# Reshaping a nanobody interface with a lipocalin-like protein

The target was a lipocalin-like domain-containing protein from Mycobacteriaceae.

Target sequence: MPDMIHTAVIGVAEYRFNTEETDVIDARWISSNAVEEDRAICRGRATGDTSNGFPGNYHVQYFGIEDELVGDFDLHIKSVGDMYCLTWRNRADHNPTPGEIAFEGVGFPTSDRSMVLTYWMVAE

Starting nanobody, numbered sequentially along the chain: QLQLVESGGGLVQAGGSMRLSCAASGTSLIVIMGWHRQAPGKQRELVAKITLDSITYDDSVKGRFTISRDNTKNTVYLQMNSLKVEDTAVYYCAASTFMDPYSYYWGQGTQVTVSS

Co-folded model of the target and the binder:
Amino acid sequence: MPDMIHTAVIGVAEYRFNTEETDVIDARWISSNAVEEDRAICRGRATGDTSNGFPGNYHVQYFGIEDELVGDFDLHIKSVGDMYCLTWRNRADHNPTPGEIAFEGVGFPTSDRSMVLTYWMVAE
Amino acid sequence: QLQLVESGGGLVQAGGSMRLSCAASGTSLIVIMGWHRQAPGKQRELVAKITLDSITYDDSVKGRFTISRDNTKNTVYLQMNSLKVEDTAVYYCAASTFMDPYSYYWGQGTQVTVSS
């Protein structure tokens, strides 16, 4: 892992509909720095209306290595053809700039109940 | 880049109080903010950190120091009470964002000197 060379930190995540709870999406995620630092895959949880599949609006929370809250966003997923476009916006409880886009991403389905995506910070 | 500016250090008598402040620039969600300190000849050590949902203190400062944050200003504070000579150190603000919560940005440090 120390031999990887990259110029930007990016994220990769898998989303799956929760099998026990309606309107919940489970997340597994890493950043490119996690691979370089040999850190664990982390988890997340999005809640919102899943009646139309992944497209929708969600409150998403991400948890770090010690299961502490390290991400808390308003997530919008939309379909673009057979792919997804994702936008994460700052929430009022944690940030002086609520509603601003923090991250953008793209993804595609891996099954009828799962998708894979990558994400990156939006420049100010 | 995320930039951190500390303030509030200086000289104080043992038993006294002091408040440190650290303001973070930028618009990214700051997920972990905290204070570390480094005494001469020692390694930098955690004093206190605050995440989105939890607070952690080093055992040596529990009950004497309080960390808090102002969500509207990306600012973290360290209220230091009942100061002891062994609290003398350079205090560094640390912060991280979601993209890599465990890679900290650091301030330049502020000297705290506790005299007997």
């Amino acid at each position: 892992m120390p031999d990887m060379i990259h110029t930007a930190v990016i994220g990769v995540a898998e989303y799956r509909f929760n099998t026990e709870e309606t309107d919940v999406i489970d997340a597994r995620w890493i950043s490119s720095n996690a691979v370089e630092e040999d850190r664990a895959i982390c988890r997340g949880r999005a809640t919102g209306d899943t009646s139309n599949g992944f497209p929708g609006n969600y409150h998403v929370q991400y948890f770090g290595i010690e299961d502490e809250l390290v991400g808390d966003f308003d997530l919008h997923i939309k379909s673009v053809g057979d792919m997804y476009c994702l936008t994460w916006r700052n929430r009022a409880d944690h940030n002086p700039t609520p509603g601003e886009i923090a991250f953008e991403g793209v993804g595609f389905p891996t099954s009828d109940r799962s998708m894979v995506l990558t994400y990156w910070m939006v420049a100010e | 880049q995320l930039q951190l500016v500390e303030s509030g250090g200086g000289l104080v008598q043992a038993g006294g109080s002091m408040r440190l402040s650290c303001a973070a620039s930028g618009t990214s969600l700051i997920v972990i903010m905290g204070w570390h300190r480094q005494a001469p000849g020692k390694q930098r050590e955690l004093v206190a950190k605050i995440t989105l949902d939890s607070i952690t203190y080093d055992d040596s400062v529990k009950g004497r120091f309080t960390i808090s944050r102002d969500n509207t200003k990306n600012t973290v504070y360290l209220q230091m009470n009942s100061l002891k000579v062994e609290d003398t150190a350079v205090y560094y603000c640390a912060a991280s964002t979601f993209m890599d919560p465990y890679s900290y940005y650091w301030g330049q440090g502020t000297q705290v000197t506790v005299s007997s």

Nothing was measured in the laboratory: all structures and effects on binding were computational predictions.

## CDR2 and the centre of CDR3

The first variant carried L52D in CDR2 and was predicted to bind far more weakly than the starting design. Leu52 had rested against the target's Leu69, Val70, Gly71 and His94, whereas the aspartate variant could not be placed reliably on the target. A charged carboxylate was probably costly to bury against this largely nonpolar patch. The starting design remained the current lead.

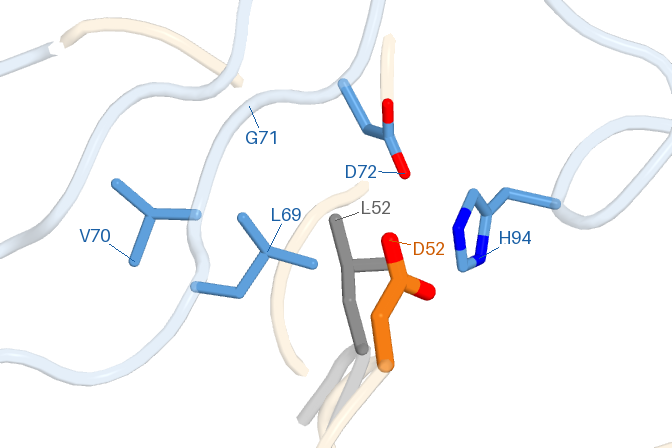
L52D overlaid on the earlier pose near target Leu69, Val70, Gly71 and His94, with the old side chain gray, the new one orange and target residues blue. In every panel, a dashed line is a polar contact in that particular model; the text goes by what most predictions agree on, which may be fewer bonds.

The CDR3 substitution F98Y gave a predicted gain. Phe98 had lain among the target's Trp29, Tyr62, Val70, Gly71, Phe73, Phe103 and Tyr119. Tyr98 kept Gly71, Phe73 and Phe103 as neighbours and added a hydrogen bond to the backbone of target His94. The pose also shifted: binder Leu29 moved onto target Ala102 and Met121, and binder Met99 reached target Trp29. The new bond, the rearrangement or both may have supplied the benefit. This variant became the current lead.

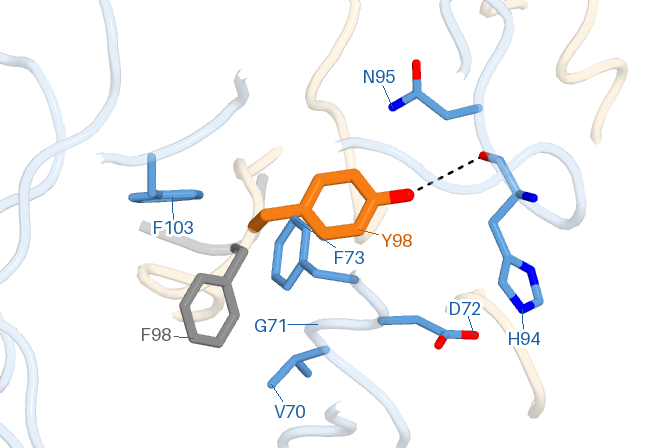
F98Y with target Gly71, Phe73, His94 and Phe103.

At the next position, M99Y was predicted to diminish binding sharply. In the current lead, Met99 sat in an aromatic pocket formed by target Trp29, Tyr62, Phe73, Phe103 and Tyr119, with its backbone hydrogen-bonded to that of target Val70. No dependable pose emerged with tyrosine. Its rigid, polar-tipped ring may have been unable to fit where flexible methionine could, and it was not kept.

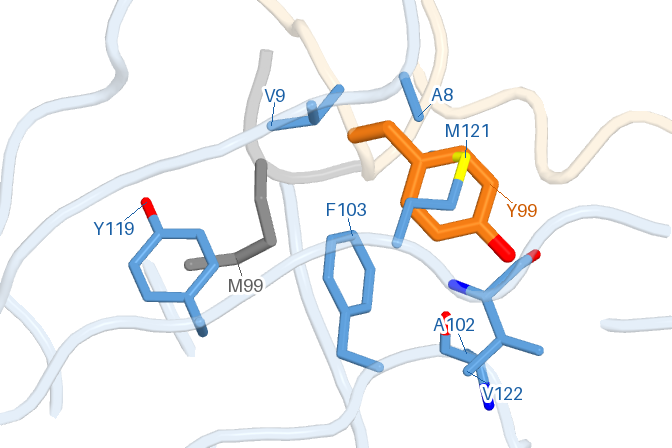
M99Y overlaid on the earlier pose near target Val9, Phe103, Tyr119 and Met121.

M99S, which put a small side chain at the same site, produced a large predicted loss. The binding arrangement was again uncertain, but serine would presumably have left the aromatic pocket unfilled. Together, the two results suggested a need for both nonpolar bulk and an adaptable shape, and Met99 stayed.

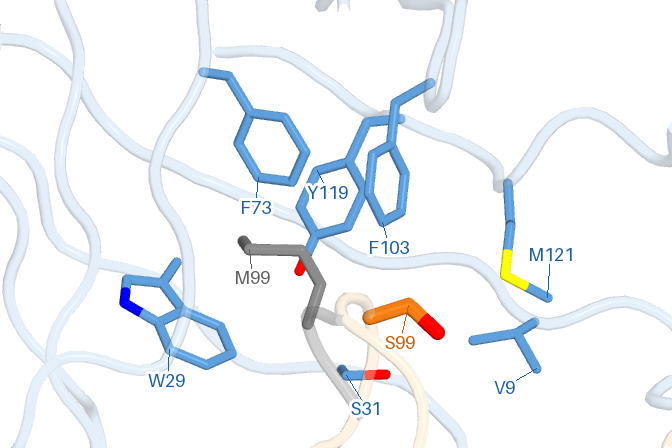
M99S with target Trp29, Phe73, Phe103 and Tyr119.

## Along the CDR3 loop

The T97Y variant outperformed the current lead in silico. Thr97 had touched only Met121 of the target, while Tyr97 kept that contact and extended to Ala8 and Val9. The larger ring probably covered nonpolar surface that threonine could not reach. Nearby, binder Asp100 gained contact with target Ser31, and binder Pro101 lost contact with target Trp29. The current lead now carried both T97Y and F98Y.

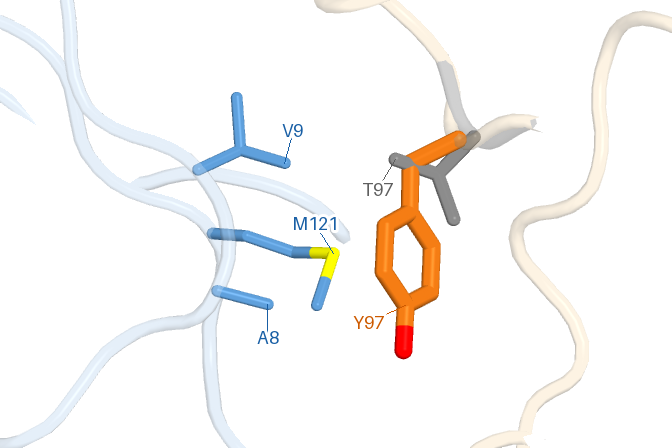
T97Y with target Ala8, Val9 and Met121.

M99Y was then tried on this new background and was predicted to be very harmful. Met99 had occupied the same aromatic pocket as before, and its replacement again left the complex without a trustworthy pose. The neighbouring Tyr97 had apparently done nothing to make a ring acceptable here.

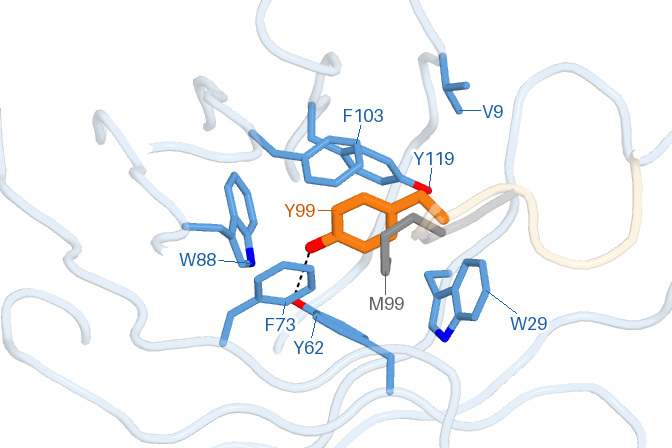
M99Y with target Trp29, Tyr62, Phe73, Phe103 and Tyr119.

The reversion Y98F brought a large predicted loss relative to the current lead. Phenylalanine still met target Phe73 and Phe103, but the contact with Gly71 and the hydrogen bond to the His94 backbone disappeared. Because the two side chains differ only by a hydroxyl, the comparison pointed to that group as an anchor for the ring. Tyr98 was retained.

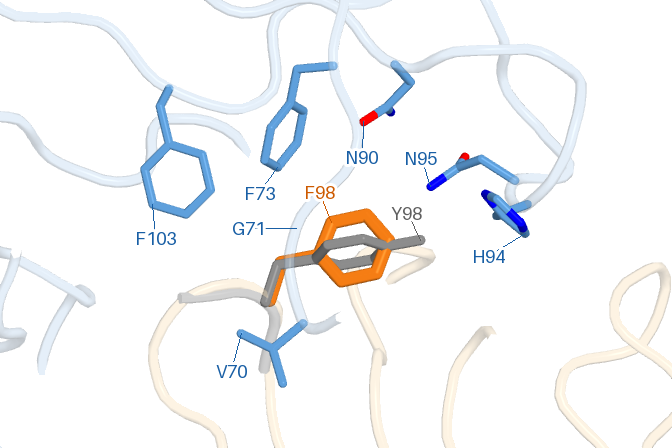
Y98F with target Gly71, Phe73, His94 and Phe103.

With P101F, the nanobody was predicted to bind much more weakly. Pro101 had leaned on target Val70, and phenylalanine additionally reached Trp29, Cys42 and Gly64. However, binder Tyr102 lost its hydrogen bonds to target Glu68 and the Ile65 backbone, while picking up Ala34 and Asp38. Proline restricts backbone geometry, so it may have held the loop in a shape worth more than the added packing. It stayed in place.

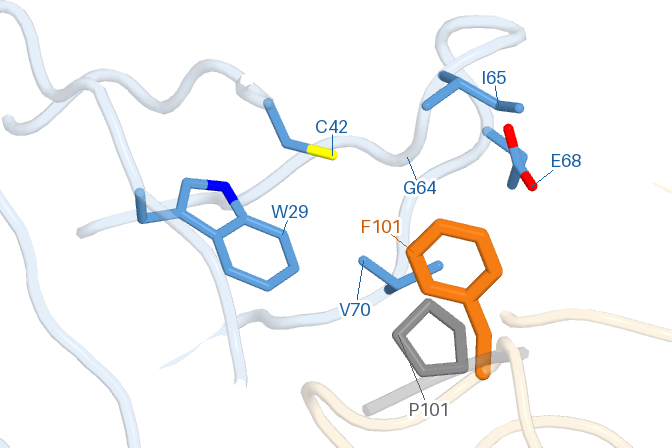
P101F with target Trp29, Cys42, Gly64 and Val70.

## Around target Val70 and Asn33

In CDR1, V31Y underperformed the current lead in silico and was dropped. Like valine, tyrosine contacted only target Val70, so its extra bulk found no new partner. Elsewhere, binder Ser28 and Thr51 parted from target Pro96 and Glu68, respectively, and binder Asp53 lost its hydrogen bond to the target's Leu69 backbone. The ring may have nudged the surrounding loops out of position.

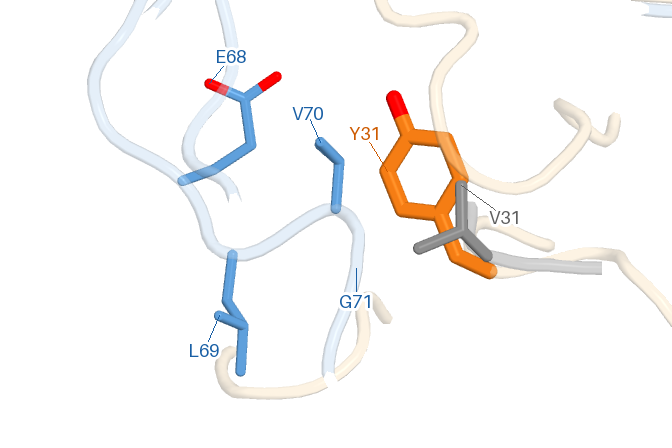
V31Y with target Glu68, Leu69, Val70 and Gly71.

Back in CDR3, Y98L was predicted to diminish binding severely. Tyr98 had combined contacts to target Phe73 and Phe103 with a hydrogen bond, and the leucine variant yielded no convincing complex. Leucine has neither a ring nor a hydroxyl, which suggested that hydrophobicity alone was insufficient here. The current lead was unchanged.

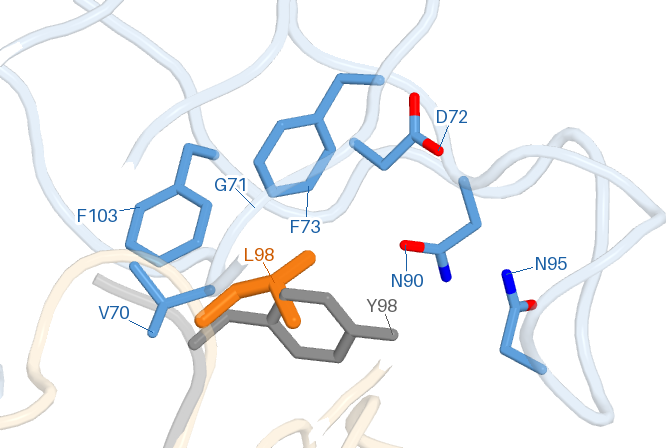
Y98L with target Gly71, Phe73, Asn95 and Phe103.

For D100T, also in CDR3, the result was a large predicted loss. Asp100 had lain against target Val9, Ser31 and Asn33, hydrogen-bonding to Ser31 and Asn33. Threonine still touched Val9 and Asn33 but made neither bond, and a new backbone hydrogen bond from binder Met99 to target Ser31 did not compensate. The carboxylate seemed better shaped for these polar partners, and Asp100 was kept.

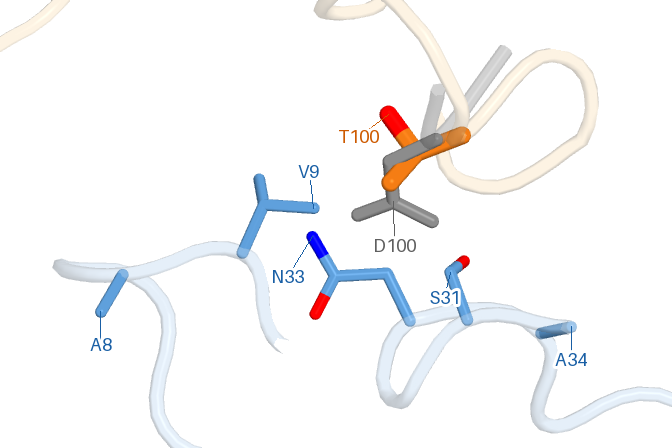
D100T with target Val9, Ser31 and Asn33.

The CDR2 substitution L52W was predicted to be harmless, with no clear gain. Leu52 had contacted target Leu69 and His94, and tryptophan spread onto Val70, Gly71 and Asp72 as well. Meanwhile, binder Asp53 lost its packing against target Leu69, and binder Tyr98 left target Gly71 and switched its hydrogen bond from His94 to Asn95. These changes may have cancelled out. Read alongside L52D, the result suggested that nonpolar character mattered more than size at this position. The current lead kept leucine.

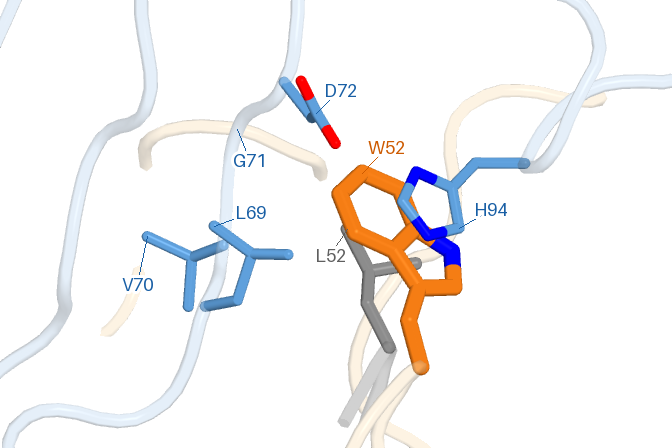
L52W with target Leu69, Val70, Gly71, Asp72 and His94.

Y102T, in CDR3, was predicted to weaken binding. Tyr102 had lain against target Val35 and Ile65 and formed hydrogen bonds to Glu68 and the Ile65 backbone. Threonine only grazed target Asn33, Ala34 and Ile65. Although it also has a hydroxyl, it was probably too short to do the same work, and it was not carried forward.

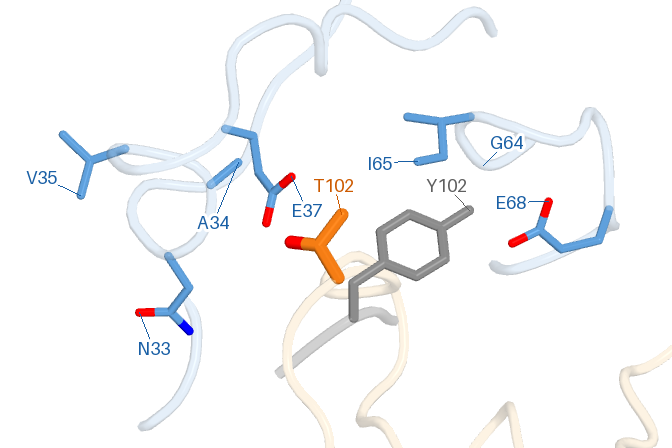
Y102T with target Asn33, Val35, Ile65 and Glu68.

## The CDR1 and CDR2 flanks

S28K in CDR1 left predicted binding essentially unchanged and was not adopted. Ser28 had touched target Pro96 and hydrogen-bonded to Asn95, Thr97 and Glu124, whereas lysine kept only a backbone bond to Glu124. Binder Asp53 and Tyr102 also lost their bonds to the target backbone. In return, binder Met99 gained a backbone hydrogen bond to target Tyr119, and binder Pro101 moved from target Val70 to Trp29 and Gly64. Either the new contacts compensated or the lost ones had contributed little.

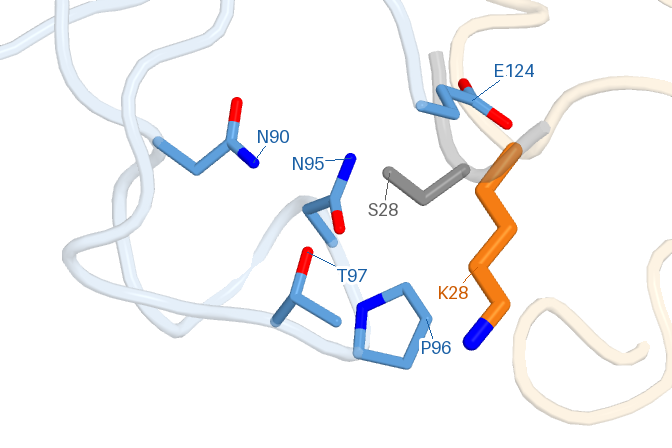
S28K with target Asn95, Pro96, Thr97 and Glu124.

The CDR2 variant D53I underperformed by a wide margin in silico. Isoleucine preserved the contact with target Leu69 but not the hydrogen bond to its backbone. Binder Tyr98 also lost its bond to target His94, and binder Asp100 its packing against target Ser31. Since S28K had shed the Leu69 bond without a net penalty, the wider disturbance or the loss of charge may have mattered more. Asp53 was retained.

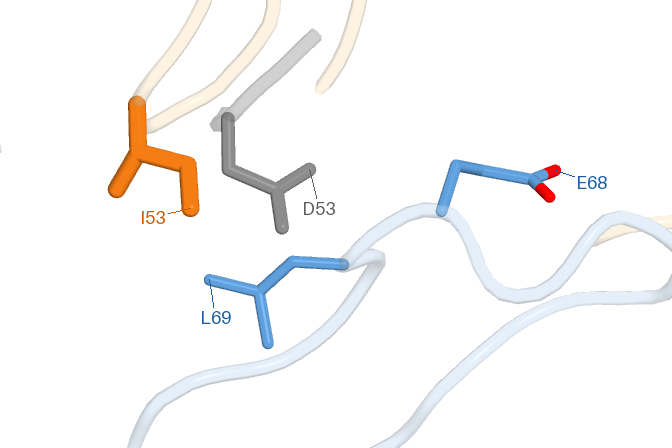
D53I with target Glu68 and Leu69.

G26F, in CDR1, was predicted to be harmful and was set aside. Gly26 had merely brushed target Glu124, and phenylalanine found no consistent partner, while binder Asp100 lost its packing against target Ser31. These contacts did not readily explain the result, although the loop may have relied on glycine's backbone freedom.

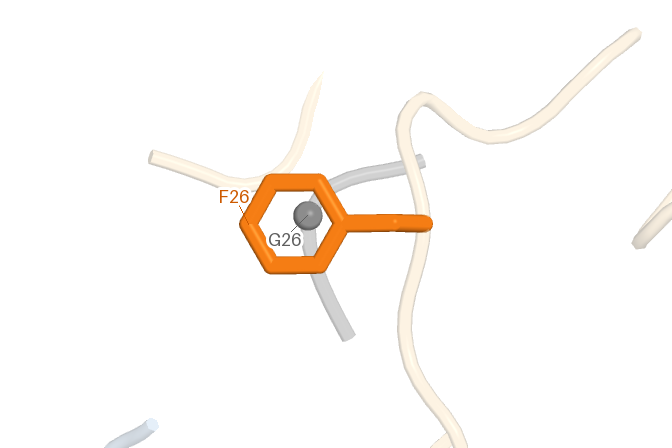
G26F, with no target residue near enough to be drawn.

In the same loop, L29D led to a large predicted loss. Leu29 had nestled against target Ala102 and Met121, and aspartate abandoned both for a hydrogen bond to Asn90. Binder Tyr104 and Tyr105 made new contacts with target His6, but these did not rescue the variant. Giving up nonpolar packing for a charged group was the likely cost, and Leu29 stayed.

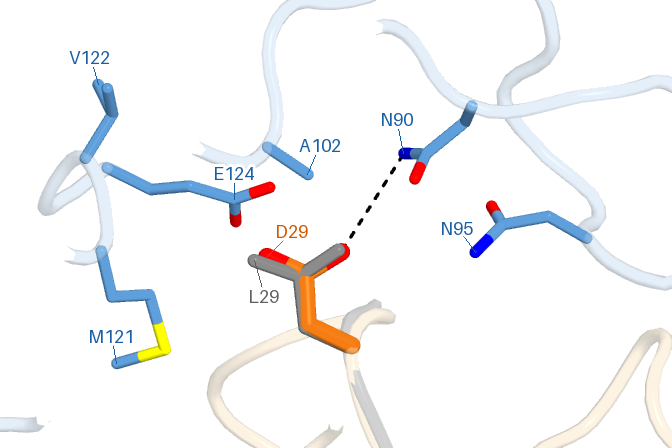
L29D with target Asn90, Ala102 and Met121.

## The interface as a whole

The best design carried T97Y and F98Y and was predicted to bind far more tightly than the starting nanobody, with moderate confidence in its modelled interface.

Final sequence: QLQLVESGGGLVQAGGSMRLSCAASGTSLIVIMGWHRQAPGKQRELVAKITLDSITYDDSVKGRFTISRDNTKNTVYLQMNSLKVEDTAVYYCAASYYMDPYSYYWGQGTQVTVSS

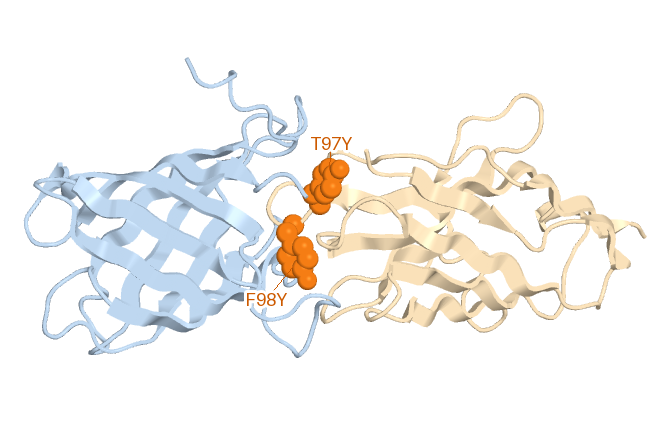
The final complex, with the target pale blue, the binder pale orange and the side chains changed by T97Y and F98Y as orange spheres.

The predictions favored an interface built around the binder's CDR3. Tyrosine at 97 covered target Ala8, Val9 and Met121, while position 98 called for an aromatic ring with a hydrogen-bonding hydroxyl. Flexible, nonpolar methionine at 99 suited the target's aromatic pocket, and aspartate at 100 suited its Ser31 and Asn33. Proline at 101 and a long-reaching tyrosine at 102 completed the loop.

On the binder's flanks, the predictions favored nonpolar side chains at 29 and 52, with room for tryptophan at 52, and aspartate at 53. Position 28 tolerated lysine. They disfavored aspartate against the nonpolar patches, bulky rings at 26, 31, 99 and 101, small replacements at 99 and 102, and removal of the hydroxyl at 98 or the carboxylate at 100. Touching more of the target was not enough by itself to improve predicted binding.